Reading an antibody interface with the putative tautomerase XF_1725

The target is the putative tautomerase XF_1725 from Pseudomonadota: MPHVVVKMFPGPSEDKKRALADRITEALIESIGSANESVSVAIQEVPSTRWMADVYRPDIEPNMSKLYKRPGYKPF

The starting binder is an antibody Fv: VH: EVQLVESGGGLVQPGGSLRLSCAASGFTFSLHLMNWVRQAPGKGLEWVSWIVIGGDITYYADSVKGRFTISRDNAKNSLSLQMNSLRDEDTAVYYCARLWRGSKYRGGGVWGQGTTVTVSS VL: DIQMTQSPSSVSASVGDRVTITCRASQGISYGLAWYQQKPGKAPKFLIYAASRLASGVPSRFSGSGSGTDFTLTISSLQPEDFATYYCLQQYARAWTFGGGTKVEIK

Predicted complex (target, then binder):
Amino acid sequence: MPHVVVKMFPGPSEDKKRALADRITEALIESIGSANESVSVAIQEVPSTRWMADVYRPDIEPNMSKLYKRPGYKPF
Amino acid sequence: EVQLVESGGGLVQPGGSLRLSCAASGFTFSLHLMNWVRQAPGKGLEWVSWIVIGGDITYYADSVKGRFTISRDNAKNSLSLQMNSLRDEDTAVYYCARLWRGSKYRGGGVWGQGTTVTVSS
Amino acid sequence: DIQMTQSPSSVSASVGDRVTITCRASQGISYGLAWYQQKPGKAPKFLIYAASRLASGVPSRFSGSGSGTDFTLTISSLQPEDFATYYCLQQYARAWTFGGGTKVEIK
């Protein structure tokens, strides 16, 4: 039962966010054989002024060694 | 330029075996889940099986479970279907297909022209 | 497995007619339905995904609607090139299932 939460800066249109969710769903089906019905995708827009407090410090930094893809940027 | 070309069809007796092959070109084969779909003479389409991009997870229609094995070789851009314990009802045209890559940005699915399997005494 | 019941099995129509084809799933499949067109001796052509979204290059006379269990493909004004067999496909469950097909024939 994959559940994906994408946290990103505001900006993309609703059409682009829907297309992103569709492509994420496709990737799960094609890579790990998920059923479409088993996948949920949420998109949470986080203001750039809140990124470090709400995303980087709680989710990225403490889990750096566990990430399958690490950020190429540093804390700002 | 995207092509899927099936081969290996033929006449076989009930209980026999046959191995189908599909050669892919014009797209990055290793990034797509692949399918076999069949169509019996005068009948509709029947989905047979899919295989994930890594080749390690597969799924089958109930009508072929335990008898058919889907596989892929990403280095050779090839998809295969090993068919064992063949029955009369397996007689069909077999299509190699990319059914799901169906993002609106990439257009529709990609199908081969099919290869014919006839199971008859 | 999810059964897909497609109706009618065939329809005779004239150029310019409005044609409606239905597909019913044996259980809820949300919007997880695609439509395909197949002409004799040819591989199927992709028409609609996610129940209602047209694939690239598909004429706007084709439309899809529905969610859950009941789905409809509509051709608003039938053209000569639209005489074909149409299939729905559910890709919602792990096992995928085609409907039985609807043949659209010239009257």
């Amino acid at each position: 039962m994959p559940h994906v939460v994408v946290k990103m800066f505001p900006g993309p249109s609703e059409d682009k966010k829907r297309a992103l969710a569709d492509r994420i769903t496709e990737a799960l089906i094609e890579s790990i054989g998920s059923a479409n019905e088993s996948v949920s995708v949420a998109i949470q827009e986080v203001p750039s002024t809140r990124w470090m407090a709400d995303v980087y410090r709680p989710d990225i930094e403490p889990n750096m060694s566990k990430l399958y893809k690490r950020p190429g940027y540093k804390p700002f | 330029e995207v092509q899927l070309v099936e081969s290996g069809g033929g006449l076989v007796q009930p209980g026999g075996s046959l191995r189908l092959s599909c050669a892919a070109s014009g797209f990055t084969f290793s990034l797509h889940l692949m399918n076999w779909v069949r169509q019996a003479p005068g009948k509709g389409l029947e989905w047979v099986s899919w295989i994930v991009i890594g080749g390690d997870i597969t799924y089958y229609a109930d009508s072929v479970k335990g008898r058919f094995t889907i596989s892929r070789d990403n280095a050779k851009n090839s998809l295969s279907l090993q068919m064992n314990s063949l029955r009369d009802e397996d007689t069909a045209v077999y299509y190699c297909a990319r059914l799901w890559r169906g993002s609106k940005y990439r257009g529709g699915g990609v199908w081969g022209q099919g290869t014919t399997v006839t199971v008859s005494s | 497995d999810i059964q897909m019941t497609q109706s009618p099995s065939s329809v005779s129509a004239s150029v310019g007619d409005r044609v409606t084809i239905t597909c019913r799933a044996s259980q809820g499949i949300s919007y997880g339905l695609a439509w395909y067109q197949q002409k004799p001796g040819k591989a199927p052509k992709f028409l609609i995904y996610a129940a209602s979204r047209l694939a690239s290059g598909v004429p706007s006379r084709f439309s899809g609607s529905g969610s859950g269990t009941d789905f409809t493909l509509t051709i608003s004004s039938l053209q000569p090139e639209d005489f074909a067999t149409y299939y729905c496909l559910q890709q919602y469950a792990r096992a995928w299932t085609f409907g039985g097909g609807t043949k659209v024939e010239i009257k």

The site runs along a target helix from Arg18 to Ile32, through a loop from Gly33 to Ala35, and into the helical residues Asn36 and Glu37. It mixes acidic side chains, including Asp22, Glu26 and Glu30, with nonpolar ones such as Ile29. Binder residues are marked VH or VL, unmarked residues belong to the target, and numbering is sequential along each chain.

At the start, VH Leu33 and VH Trp100 lie against the helix around Ile29, while VH CDR2 covers Glu30 to Gly33. VL Arg94 hydrogen bonds to the backbone of Gly33, and VL Tyr92 pairs its backbone with those of Asn36 and Glu37. However plausible they look, all the structures and binding effects here are computed predictions, not measurements.

What happens in step 1, when VL Arg94Gln removes a positive charge beside the target loop?

Result: The mutation is predicted to be tolerated, with no clear gain. Glutamine keeps the hydrogen bond to the Gly33 backbone and adds contact with Ala35, so the charge seems dispensable. The starting design stays.

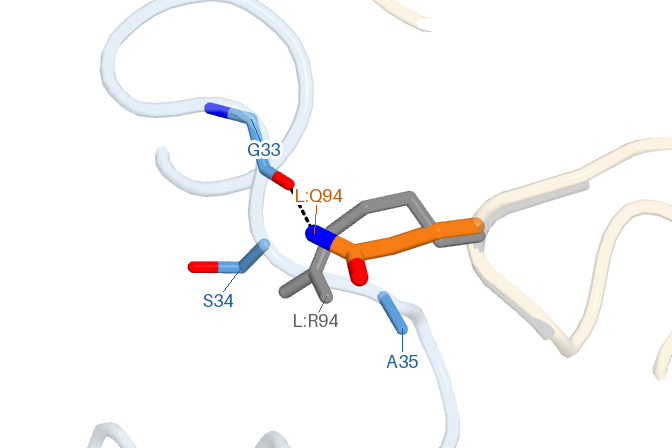
VL Arg94Gln beside Gly33, Ser34 and Ala35, with the old side chain gray, the new one orange and target residues blue. Dashes in these pictures mark polar contacts in a single prediction; a bond that most other predictions lack is treated as absent in the text.

How does step 2 fare, with VH Trp100Leu trading a large ring for a smaller aliphatic group in CDR3?

Result: The modelled interaction gets stronger, and this becomes the best design so far. Tryptophan lies against Glu26 and Ile29, whereas leucine meets Ile29 and Glu30. The VH Leu33 backbone gains a hydrogen bond to Glu30, although VH Val52 loses touch with Ser31. The smaller side chain may let the helix settle more comfortably.

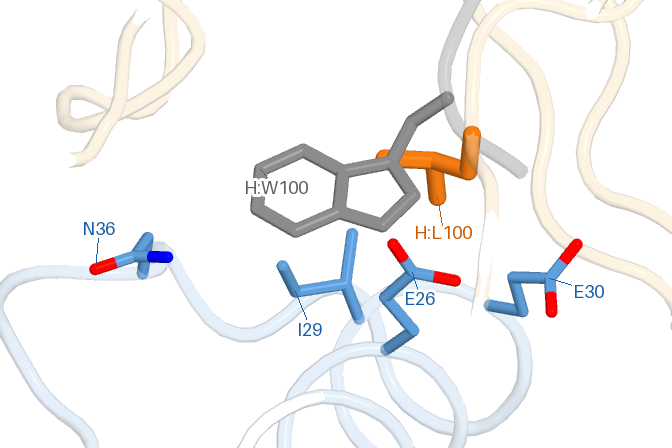
VH Trp100Leu with target Glu26, Ile29, Glu30 and Asn36.

What does a positive charge do at the same position in step 3, VH Leu100Arg?

Result: It is predicted to destabilize the complex, so leucine stays. Arginine still touches Ile29 and Glu30 and forms a salt bridge with Glu26, but the bond from VH Leu33 to Glu30 disappears. The salt bridge probably fails to repay the cost of fitting a long, charged group beside Ile29.

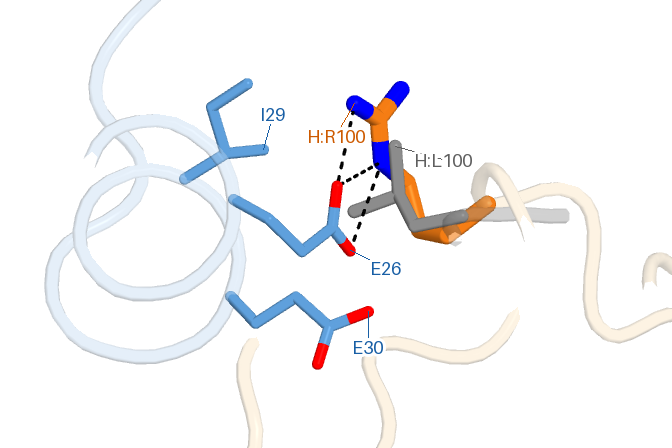
VH Leu100Arg with target Glu26, Ile29 and Glu30.

In step 4, VL Gly32Val adds a branched side chain in CDR1. What follows?

Result: The mutation is predicted to be advantageous and is carried forward. Glycine has no lasting contact with the target, while valine rests against Asn36. VL Tyr31 also gains a hydrogen bond to Asp22, and VH Val52 regains Ser31. Valine plausibly fills space that glycine leaves empty.

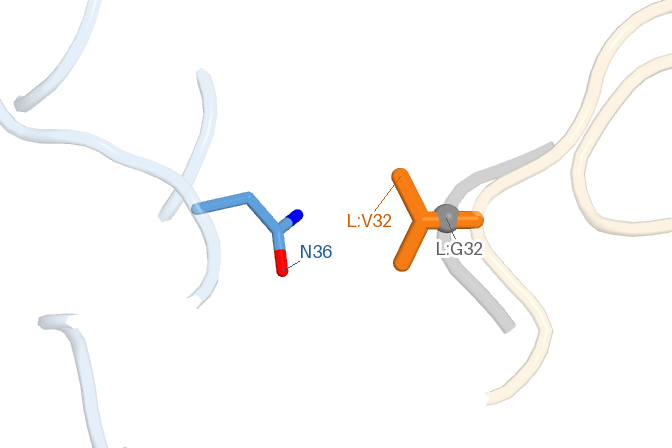
VL Gly32Val with target Asn36.

Step 5 changes neighbouring CDR3 residues with VH Arg101Thr/Gly102Leu. How does the complex respond?

Result: The pair is predicted to stabilize it, and both mutations join the best design so far. VH position 101 only grazes Glu26, before and after. VH Leu102 keeps glycine's backbone hydrogen bond to Glu26 and adds packing against Asp22, Thr25 and Glu26. Nearby, VH Leu100 reaches Glu26, and VH Ser103 bonds to it through both backbone and side chain. The contacts point toward the new leucine, but neither mutation is tested alone.

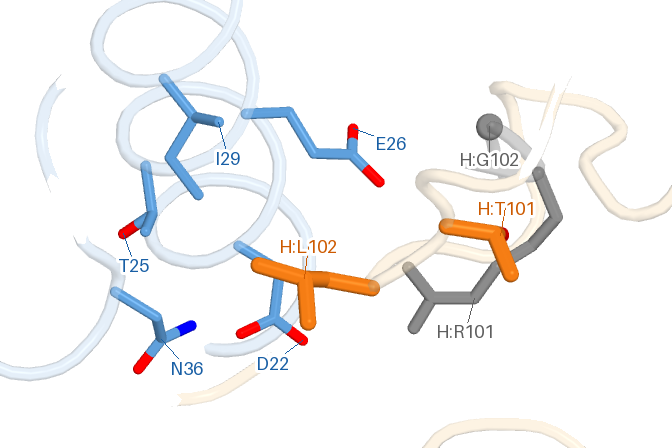
VH Arg101Thr/Gly102Leu near target Asp22, Thr25 and Glu26, with the old binder laid onto the new pose.

What comes of placing a positive charge near Glu37 in step 6, VL Ala93Arg?

Result: The modelled interaction is essentially unchanged, and alanine stays. Alanine only brushes Ala35 and Glu37, while arginine lies against Glu37 and forms a salt bridge. Competition from water and the cost of ordering a flexible side chain may cancel the attraction.

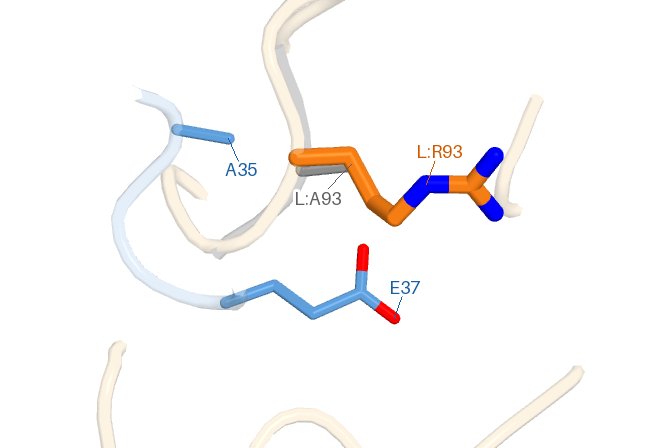
VL Ala93Arg with target Ala35 and Glu37.

Step 7, VH Leu33Phe/Leu100His, puts rings at two positions facing the helix. What is the effect?

Result: The pair is predicted to be severely damaging and is dropped. Both leucines sit against Ile29 and Glu30, but the variant cannot be placed reliably on the target, so its contacts are unknown. Crowding by the rigid rings is one possibility, and either mutation could be responsible.

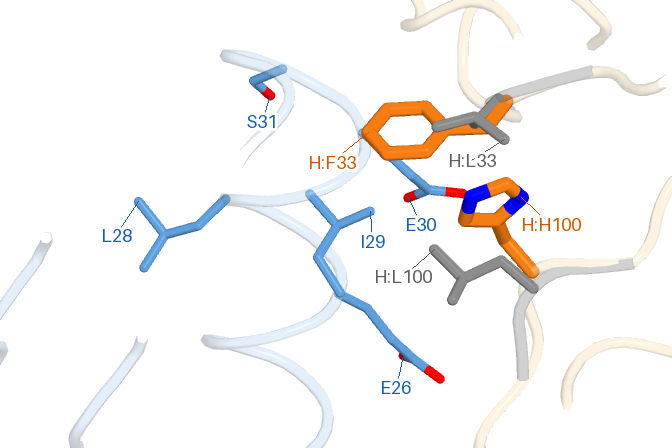
VH Leu33Phe/Leu100His laid onto the earlier design's pose, near target Glu26, Ile29 and Glu30.

What if both chains receive a smaller side chain, as in step 8, VH Leu102Ala/VL Tyr92Ser?

Result: The modelled interaction gets weaker, and neither mutation is kept. VH Ala102 retains Asp22 and Glu26 but no longer reaches Thr25. VH Ser103 loses its hydrogen bonds to Glu26, though the VH Thr101 backbone gains one. VL Ser92 keeps its backbone pairing but exchanges packing against Asn36 and Glu37 for a hydrogen bond to Glu37. Reduced packing at either site could explain the loss.

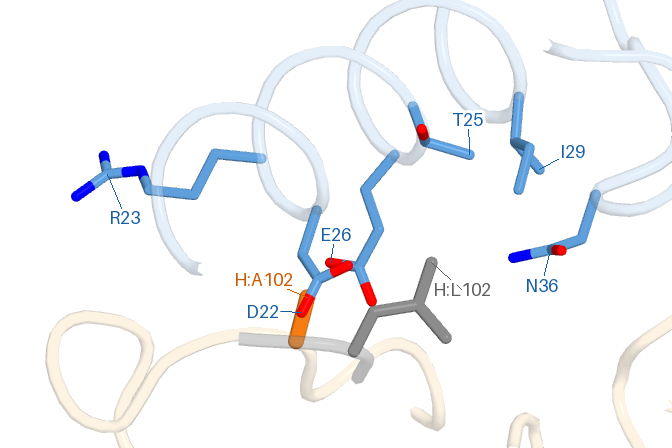
VH Leu102Ala with target Asp22, Thr25 and Glu26.

How does a larger ring in CDR3 fare in step 9, VH Tyr105Trp?

Result: It is predicted to be tolerated without benefit, so tyrosine stays. Tryptophan keeps the contact with Arg23 and extends to Ala19, while VH Arg106 no longer sits close to the like-charged Arg23. These changes look favorable, so the contacts do not explain the flat outcome.

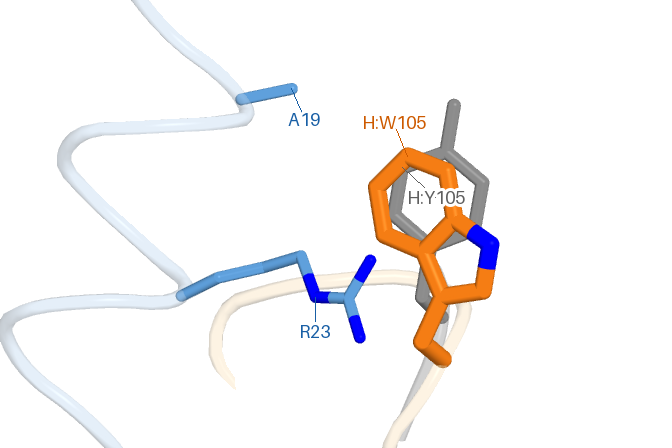
VH Tyr105Trp with target Ala19 and Arg23.

Step 10 repeats VL Arg94Gln, now on the best design so far. What does it do in this setting?

Result: Predicted stability again stays about level, and arginine is retained. Glutamine preserves the bond to Gly33, touches Ala35 and also bonds to the Ala35 backbone. An added hydrogen bond may simply replace one made with water.

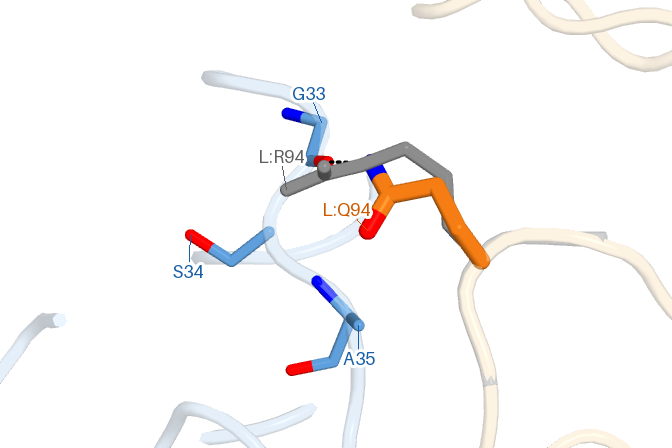
VL Arg94Gln with target Gly33, Ser34 and Ala35.

In step 11, VH Ile53His/Leu102Lys offers the helix more polar side chains. What is the outcome?

Result: The pair is predicted to destabilize the complex and is set aside. VH His53 keeps isoleucine's contacts with Glu30 and Ser31 and adds a hydrogen bond to Ser31. VH Lys102, despite the acidic residues nearby, only skims Arg23 and Glu26. Leucine's packing and backbone bond are gone, as are the bonds from VH Ser103 to Glu26. This suggests trouble in VH CDR3, although the two effects cannot be separated.

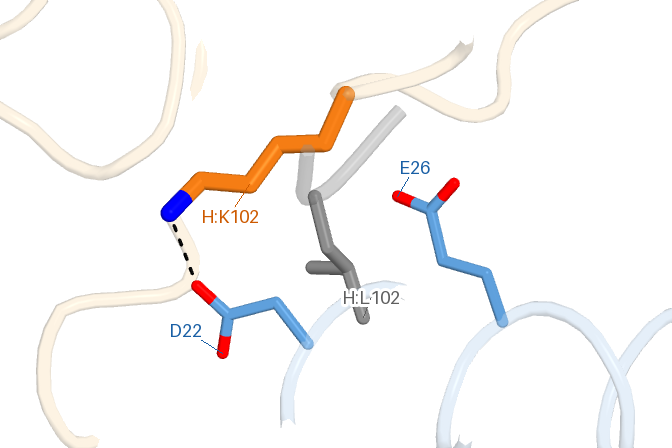
VH Leu102Lys near target Asp22 and Glu26, with the old binder laid onto the new pose.

What happens when step 12, VH Leu100Asp/Ser103Val, adds an acid and removes a hydroxyl?

Result: The modelled interaction gets much weaker, and the pair is discarded. In place of leucine's packing, VH Asp100 puts a negative charge near Glu26 and Glu30. VH Val103 still touches Arg23 but lacks serine's hydrogen bonds to Glu26, and VH Leu102 and VH Arg106 stop packing against that glutamate. Repulsion and lost bonding may both contribute.

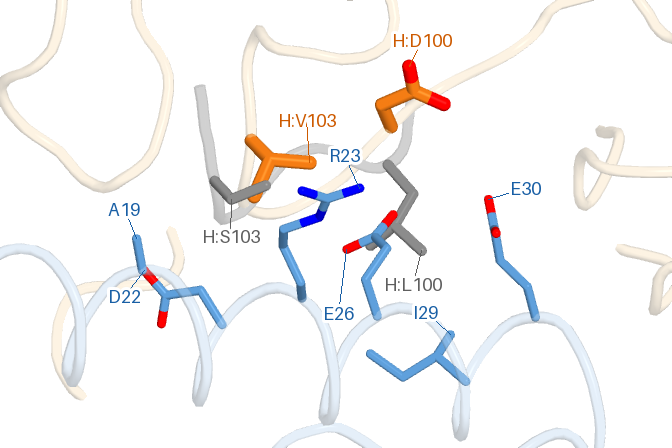
VH Leu100Asp/Ser103Val with target Arg23, Glu26, Ile29 and Glu30.

Step 13, VH Leu33Ile/Ile53Leu, changes only where two side chains branch. How does it compare?

Result: The exchange is predicted to be damaging and is not kept. VH Ile33 holds Glu30 but loses Ile29, and VH Leu53 holds Glu30 but loses Ser31. Neighbours shift too: VH Trp50 gains Ile29, and VH Tyr59 bonds to Gly33 as VL Arg94 lets go. Since size and polarity are conserved, shape appears to matter at one or both positions.

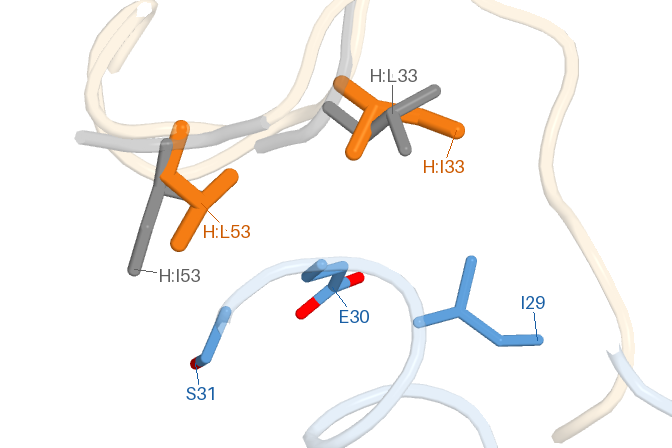
VH Leu33Ile/Ile53Leu with target Ile29, Glu30 and Ser31.

What about step 14, VH Ile57Leu/Leu100Phe, which keeps both positions hydrophobic?

Result: This pair is predicted to destabilize the complex, so the best design so far stands. VH Leu57 still meets Ile32, and VH Phe100 still meets Glu26, Ile29 and Glu30, so the contacts give no clear reason. A poorer fit for rings at VH position 100 would agree with step 2, but VH Leu57 could also contribute.

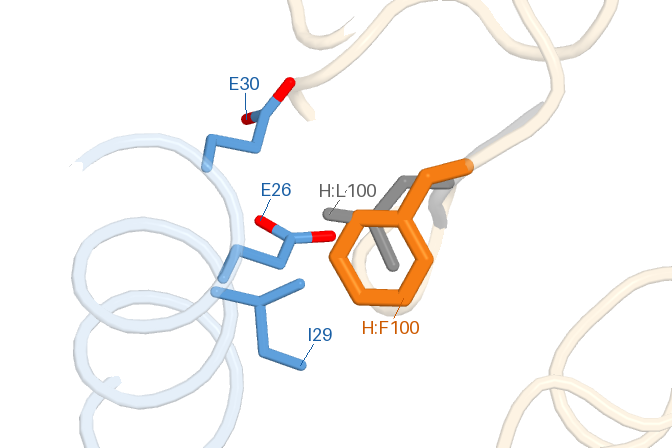
VH Leu100Phe with target Glu26, Ile29 and Glu30.

In step 15, VL Arg94Trp sets a large aromatic group beside the target loop. What changes?

Result: The mutation is predicted to be neutral and is not adopted. Tryptophan maintains the bond to Gly33 and spreads over Ala35, Glu37 and Ser38. As with glutamine, extra contact here seems to count for little.

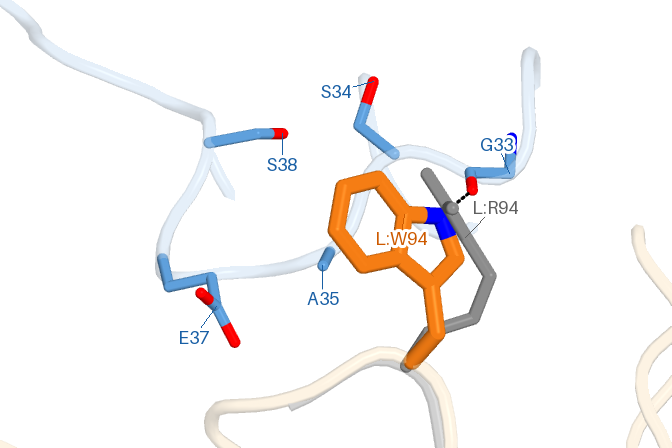
VL Arg94Trp with target Gly33, Ala35, Glu37 and Ser38.

How do two histidines fare in step 16, VL Gln27His/Tyr92His?

Result: They are predicted to be tolerated, with no gain to carry forward. VL position 27 loses only a marginal contact with Glu37. VL His92 keeps the backbone pairing and the packing against Glu37, and hydrogen bonds to Asn36 instead of packing against it. Histidine apparently does enough of what tyrosine does.

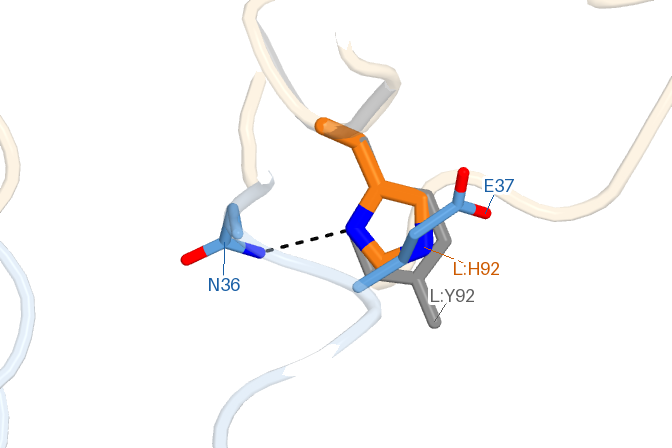
VL Tyr92His with target Asn36 and Glu37.

What does step 17, VH Leu102Asp, do by replacing leucine with an acid of similar shape?

Result: The modelled interaction gets weaker, and leucine stays. Aspartate gives up the packing along Asp22, Thr25 and Glu26 and the backbone bond, remaining only faintly in touch with Glu26. VH Ser103 also loses its bonds to Glu26. A carboxylate is probably a poor partner for this acidic patch, and this single mutation supports a role for the leucine itself.

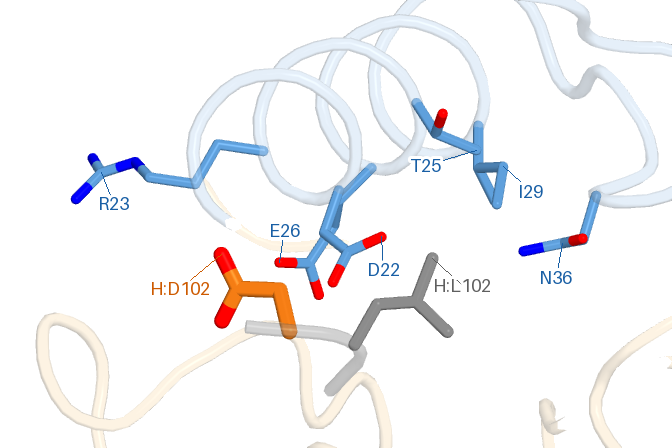
VH Leu102Asp with target Asp22, Thr25 and Glu26.

The best design overall combines VH Trp100Leu/Arg101Thr/Gly102Leu with VL Gly32Val: VH: EVQLVESGGGLVQPGGSLRLSCAASGFTFSLHLMNWVRQAPGKGLEWVSWIVIGGDITYYADSVKGRFTISRDNAKNSLSLQMNSLRDEDTAVYYCARLLTLSKYRGGGVWGQGTTVTVSS VL: DIQMTQSPSSVSASVGDRVTITCRASQGISYVLAWYQQKPGKAPKFLIYAASRLASGVPSRFSGSGSGTDFTLTISSLQPEDFATYYCLQQYARAWTFGGGTKVEIK

Its modelled interaction is much stronger than that of the starting design, and its interface is predicted with moderate confidence.

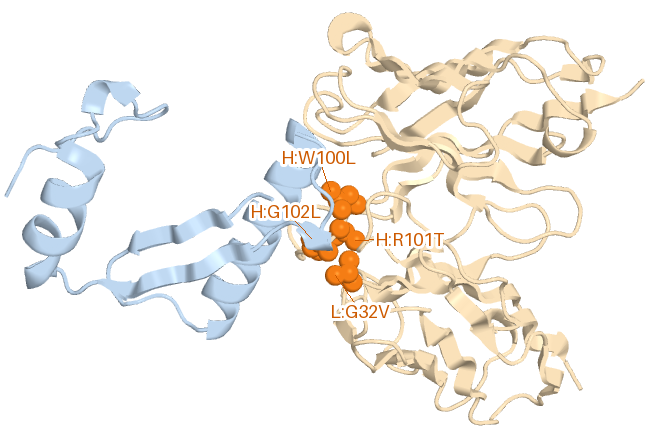
The whole final complex, with the target pale blue, the binder pale orange and side chains that differ from the start as orange spheres.

Against this target, the predictions favor aliphatic packing along the helix, despite its many charges. Leucine is the preferred residue among those tried at VH position 100, over Glu26, Ile29 and Glu30, and at VH position 102, over Asp22, Thr25 and Glu26. Hydrogen bonds to Glu26 from the VH Leu102 backbone and from VH Ser103 accompany that packing. The predictions also favor keeping VH Leu33 and VH Ile53, though that evidence comes from paired mutations.

On VL, they favor valine over glycine at position 32, against Asn36. VL position 92 pairs with the target backbone and accepts tyrosine or histidine, while added contacts at VL positions 93 and 94, or at VH position 105, bring no clear predicted gain. The changes to avoid are charges of either sign at VH positions 100 and 102, rings at VH position 100 and probably very small residues at VH position 102, bearing in mind that several of these appear only in pairs.